The starting design is a 68-residue minibinder whose two helices lie against a CRAL-TRIO domain-containing protein from flowering plants (Mesangiospermae). Every structure here, and every gain, loss or tie, is computed rather than measured.

Target sequence: MRKLIGPLSGKLALYCSDASISRYLAAQSWNVKKAAKMLKASLKWRLDFMPEEIRWDDVASEAETGKIYRSNYKDKHGRPVLVMRPRCQNTKSLEGQMKYLVYCLENAVVNLPKDQEQMIWLIDFHGFTLSNLSIKVTKETAHILEDYYPERLGIAILYDPPKIFEPFWKLAKPFLDPKTASKVHFMYSDDPNSKKMMEEMFDMSLVESAFGGDDKADFDVNKYAERMREDDEKLSSFWKKDDNSASNAQLTVTADPSLEPTNSDSDSEVLDEKVEKPSLDVDEEESSIEETLPGSNSTNANVKAV

Starting design: MEERLREELEELERQYEYFLDLIEFFLARSGKNSPGSPAFKRTVAKLKRELRRIYLSFKEEILEEFER

The two are predicted to dock like this:
Amino acid sequence: MRKLIGPLSGKLALYCSDASISRYLAAQSWNVKKAAKMLKASLKWRLDFMPEEIRWDDVASEAETGKIYRSNYKDKHGRPVLVMRPRCQNTKSLEGQMKYLVYCLENAVVNLPKDQEQMIWLIDFHGFTLSNLSIKVTKETAHILEDYYPERLGIAILYDPPKIFEPFWKLAKPFLDPKTASKVHFMYSDDPNSKKMMEEMFDMSLVESAFGGDDKADFDVNKYAERMREDDEKLSSFWKKDDNSASNAQLTVTADPSLEPTNSDSDSEVLDEKVEKPSLDVDEEESSIEETLPGSNSTNANVKAV
Amino acid sequence: MEERLREELEELERQYEYFLDLIEFFLARSGKNSPGSPAFKRTVAKLKRELRRIYLSFKEEILEEFER
């Protein structure tokens, strides 16, 4: 696969770690040509959209209601959790909403522990109505997740969704990619089995009361902003590695990279390796941020769950 | 009472229409069949019919609750 992508430099080389390549391969059922095409499209998107350059001050007005936030806790496997609350939708701009979604995705990724590649989406449907939801936002969210964040969504939990959602999901599920379909879970506050599953996934003393947990604190945008500004420094530190690259000449230097001053190539070992590990062939896409419907062929699980 | 009934029915109908508009889109991205194939078209038509059945079932439940 690396041969099909060709030489890369700067931030694109840093993005194309062995873990990233493995995610793209898994998303395309280990079809190398399709995975390379998908990754090339993502690299072009990253040059145009510049997801790694979005900072809190760019998105604070979108963020202020807590419609999407990264929780203070992780699941029992160490996966970051994005909490989504469609009733808190505060804007109408598609561009602004997608910029904030991408900020949240990049924020979750920079907070992955070493042994995790995927995040959790936890969607609070209390007070939800279709006035909180745009079909354009849903479609574009699915687009971004599937095409540019393959294998990043691990599980999507739809909590107390509208009653029509699950019956329709059950009918659609046989016609979807099984690995994508398996990512979506419906949970209900009045269902003992849902409570048990939440307890198996999370430390409920840390989870918000909206999901049956013990945390009764409301979203505090000022405290959240402090956390996000700290995380912005993590993003800057990670991506500044390309500022130390003199050029992309790492591939133009055919000599032994260990001896030659190959152009500072070295960040390759940071995220090296692991292309052939079969993982699930799934991927994110889930959820439109707020109101997800399934429909992705790679991981769209929570998209339709709705 | 009548206002609440109207609001519930309108919200259910918006949910139905929302899914109806998304069936083809998500099957094209995550479905087993190529877009535009005969199998794809049959699957879309089947899901639209089943969604309508689900919608009508919930609509009837709402009407029954308000008539009690």

The binder's first helix supplies most of the interface. Its Y18 sits among target L130, L133, I135 and T138, its F19 meets target I164, F165 and F168, and its R29 forms salt bridges with target E146 and D147. The second helix follows the largely hydrophobic stretch from target K163 to F175, and binder K32, in the connecting loop, hydrogen-bonds to the target backbone at P174 and F175.

Each design below is built from the best one so far, called the reference, and compared with it. All edits are to the binder.

## Design 1: Y18F

The predicted effect of Y18F on target engagement is neutral. Removing the hydroxyl ends the hydrogen bond to target T138, but despite a shift in pose the ring still rests against target L130, L133, I135 and T138. This suggests that the hydrogen bond adds little. The starting design remains the reference.

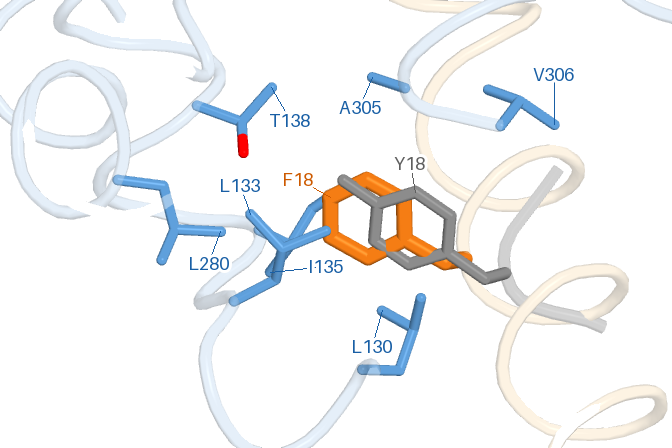
Y18F beside target L130, L133, I135 and T138, with the old side chain in gray, the new one in orange and target residues in blue. Only one of the repeated predictions is pictured each time, with dashes for its possible hydrogen bonds; the description keeps to bonds found in a majority of the models.

## Design 2: K46A

K46A appears to have no real effect on predicted binding. Binder K46 lies against target F175, whereas alanine makes no lasting contact. The binder resettles and brings its L27 onto F175, which may offset the loss. The edit is not kept.

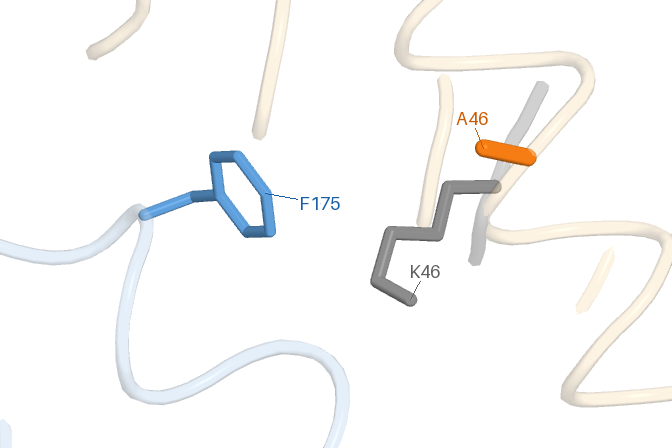
K46A with target F175.

## Design 3: E11A+L27S

The sequence containing E11A+L27S is predicted to bind more loosely than the reference. Binder E11 leans on target T129 and hydrogen-bonds to the backbone of L130, while binder L27 only grazes target F175 and L176. Neither replacement holds a contact, and a new salt bridge from binder D21 to target K139 is evidently not enough to compensate. The cost could come from the lost hydrogen bond, from a polar serine beside a hydrophobic patch, or from both. The pair is dropped.

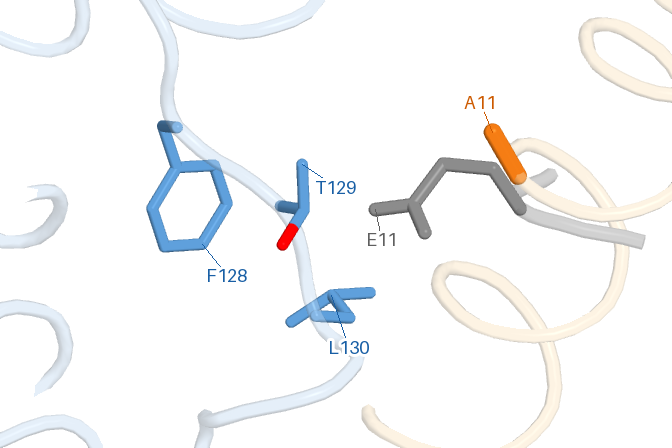
E11A near target F128, T129 and L130.

## Design 4: F58E

The F58E variant keeps about the same predicted affinity. Binder F58 covers target K163, I164 and P167, while glutamate retains only K163. Since a charged side chain can replace the ring with little consequence, this end of the second helix is probably peripheral. The reference keeps F58.

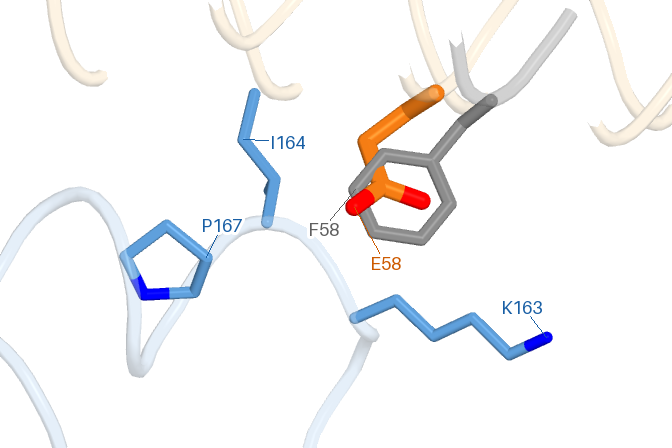
F58E alongside target K163, I164 and P167.

## Design 5: Y18G

With Y18G in place, the binder is predicted to underperform the reference. Glycine gives up the ring's packing among target L130, L133, I135 and T138, along with the hydrogen bond, and only brushes target I135 and E284. Binder D21 also loses touch with I135. Because phenylalanine is tolerated here, the missing ring is the likelier cause, perhaps compounded by glycine's tendency to destabilize helices. The edit is discarded.

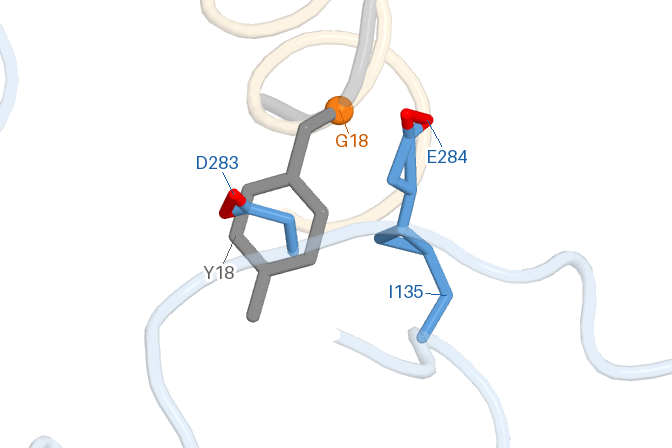
Y18G near target I135, D283 and E284, with the old binder laid onto the new pose.

## Design 6: F58Y

F58Y leaves computed target engagement comparable to the reference. The pose moves, but tyrosine meets target K163, I164 and P167 just as phenylalanine does. Its hydroxyl gains no hydrogen bond to the target, so it seems to bring neither benefit nor penalty. The reference is unchanged.

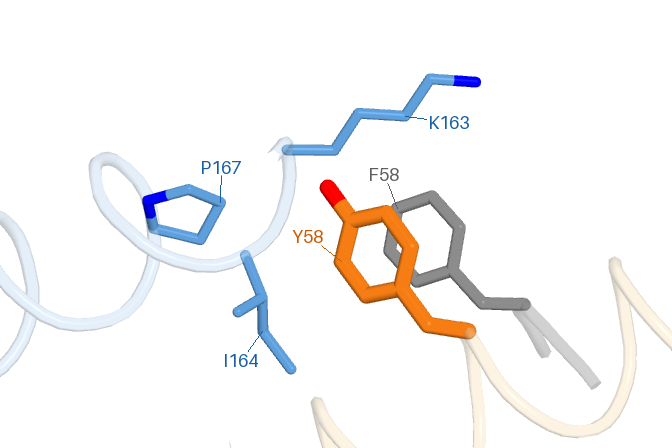
F58Y with target K163, I164 and P167.

## Design 7: L27D

L27D appears to impair predicted binding severely. Binder L27 makes only glancing contact with target F175 and L176, and aspartate holds none. As the pose shifts, binder L22 leaves target K139, binder R29 stops packing against target E146, and binder K32 loses its hydrogen bond to the backbone of target P174.

Leucine's faint contacts do not explain so large a drop. A plausible reading is that a charge beside this hydrophobic patch is costly, and aspartate is also a poor helix former. That would fit the loss with E11A+L27S, although serine's share there is unknown. L27 stays.

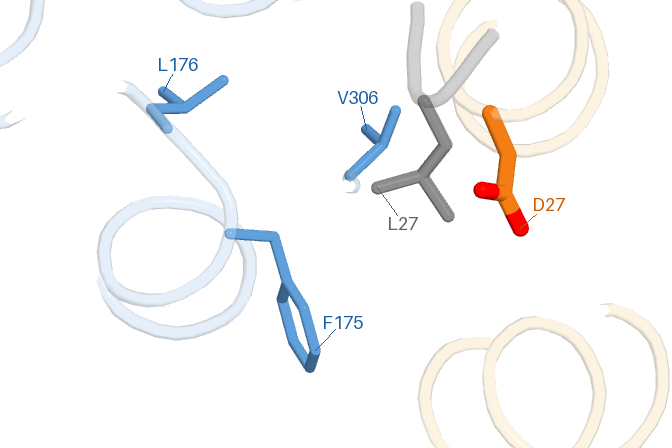
L27D near target F175, L176 and V306.

## Design 8: F19L

The sequence containing F19L is predicted to bind more tightly than the reference. Leucine keeps the contacts with target I164, F165 and F168 and sheds those with K304 and V306 at the target's C-terminus. The pose shifts, and binder K32 loses its hydrogen bond to target P174 and its packing against F175 and L176.

With no contact gained, the cause is uncertain. The smaller, more flexible leucine may fit against the target's phenylalanines more easily than another rigid ring does. F19L is carried forward as the new reference.

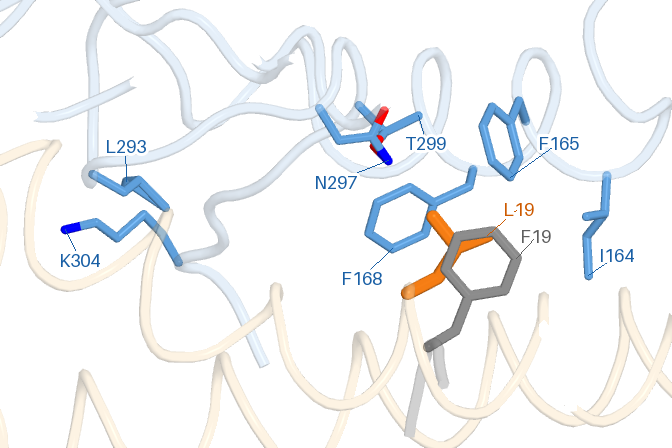
F19L beside target I164, F165, F168 and K304.

## Design 9: Y18F on F19L

The Y18F variant of the new reference roughly keeps its computed affinity. Phenylalanine stays against target L130, I135 and T138, loses L133 and the hydrogen bond to T138, and picks up target N297. Again the ring seems to matter more than the hydroxyl. Y18 is retained.

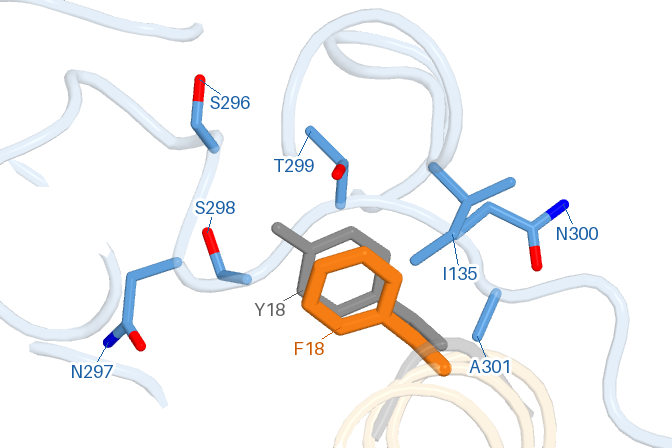
Y18F with target I135 and the stretch from S296 to A301.

## Design 10: L51F

With L51F in place, the binder is expected to match the reference. Binder L51 touches target F168, and the larger ring also reaches target I164 and L171. Meanwhile binder I54 loses I164, so the edit may mostly redistribute packing between neighbours on the second helix. It is not adopted.

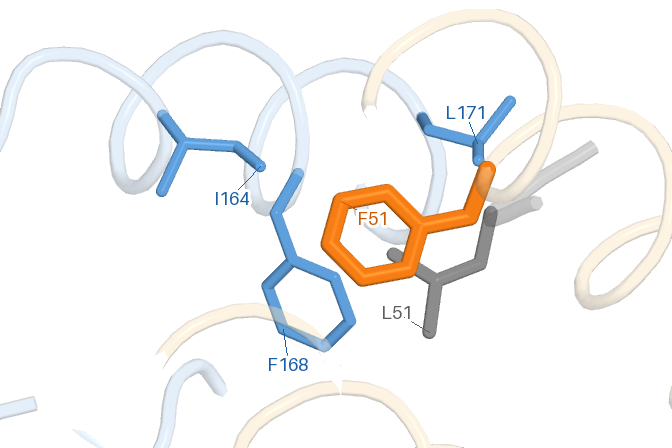
L51F among target I164, F168 and L171.

## Design 11: I23L+F26L

The predicted effect of I23L+F26L on target engagement is an improvement over the reference. Binder position 23 contacts target F168 before and after. Position 26 changes partners: in the reference its phenylalanine lies against target T299 and N300, whereas leucine settles on target F168 and L176. In the shifted pose, binder L22 also reaches F168, and binder D21 forms a salt bridge with target K139.

Leucines now gather around target F168, and position 26 trades polar neighbours for hydrophobic ones, which plausibly explains the gain. Neither edit is tested alone, so the credit belongs to the pair. Both join F19L in the reference.

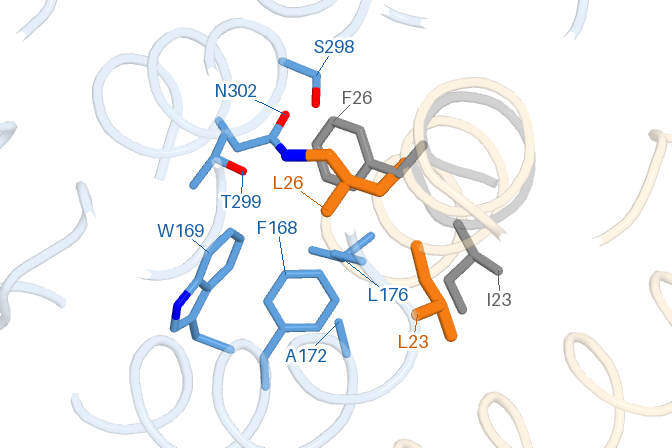
I23L+F26L near target F168, W169, A172, L176 and T299.

## Design 12: Y18F on F19L+I23L+F26L

Y18F appears to leave modelled binding essentially unchanged. The ring keeps its place among target L130, L133, I135 and T138, and only the hydrogen bond to T138 disappears. The hydroxyl thus looks dispensable in this background too. The reference keeps its tyrosine.

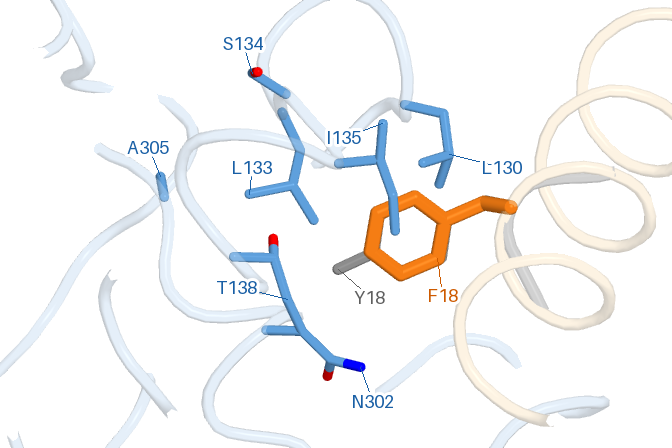
Y18F beside target L130, L133, S134, I135 and T138.

## Design 13: F58L

The sequence containing F58L is predicted to bind about as tightly as the reference. Leucine holds target K163 and I164 but lets go of P167. Elsewhere, binder K32 regains its hydrogen bond to target P174, while binder L26 leaves target L176 and binder I54 leaves target I164. Together with glutamate and tyrosine, leucine points to a permissive position. The edit is not kept.

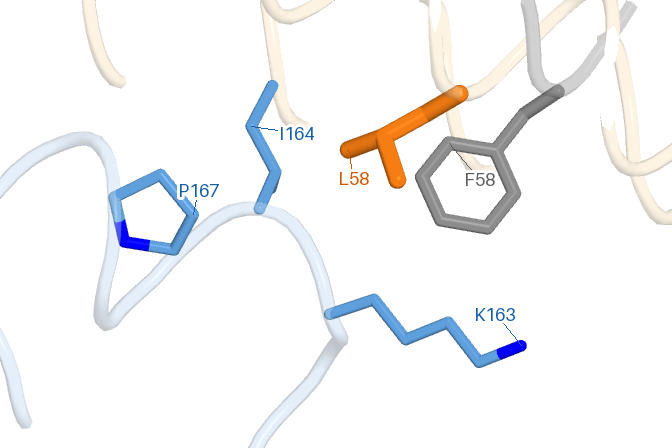
F58L next to target K163, I164 and P167.

## Design 14: Q15V+R29I

The Q15V+R29I variant keeps approximately the reference's predicted affinity. At binder position 15, valine retains target L130 and F165 but loses P162 and I164. At position 29, isoleucine gives up the salt bridges to target E146 and D147 and merely skims E146. Binder L23 gains target A172, while binder L26 loses target L176.

Exposed salt bridges often contribute little because water competes for the charges. That may apply here, though the two edits could also have opposing effects that cancel. Neither is carried forward.

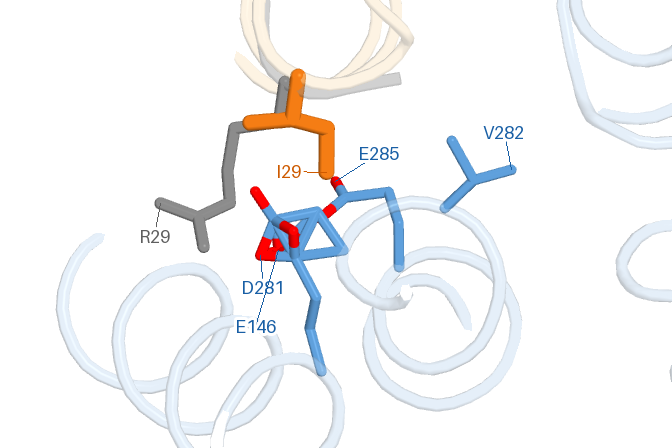
R29I near target E146, D281, V282 and E285, with the old binder laid onto the new pose.

## What this target wants

The best design overall is F19L+I23L+F26L. It is predicted to bind far better than the starting design, and its interface is modelled with confidence.

Final design: MEERLREELEELERQYEYLLDLLEFLLARSGKNSPGSPAFKRTVAKLKRELRRIYLSFKEEILEEFER

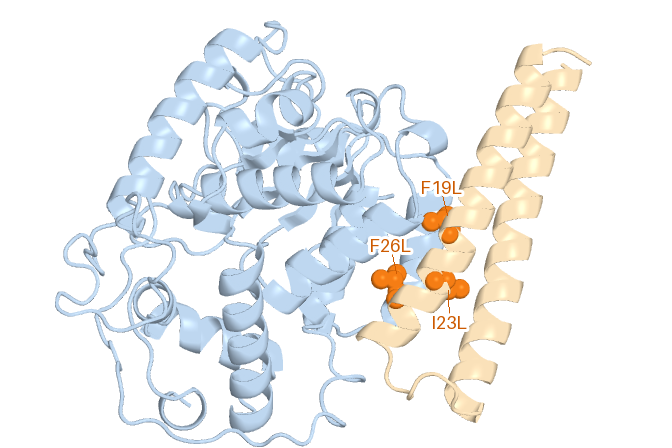
The whole final complex, with the target in pale blue, the binder in pale orange and the side chains of F19L+I23L+F26L as orange spheres.

The predictions favor leucines on the binder's first helix, gathered around target F168. Binder L19, L22, L23 and L26 all touch that ring, joined by L51 from the second helix. Leucine is preferred to phenylalanine at 19, and the leucines at 23 and 26 are favored as a pair. Extra aromatic bulk at 51 brings no predicted gain.

On either side of this cluster, the predictions favor an aromatic ring at binder position 18, tyrosine or phenylalanine, against target L130, I135 and T138, and a leucine at binder position 27 beside target F175. They argue against glycine at 18 and strongly against aspartate at 27. E11A+L27S is also disfavored, so keeping binder E11 and its hydrogen bond to the backbone of target L130 is the cautious choice.

The edges allow more freedom. Binder position 46 accepts alanine, position 58 accepts glutamate, tyrosine or leucine, and Q15V+R29I is tolerated as a pair. What the predictions chiefly favor is well-fitted hydrophobic packing along the first helix, with a ring at 18 and no negative charge at 27.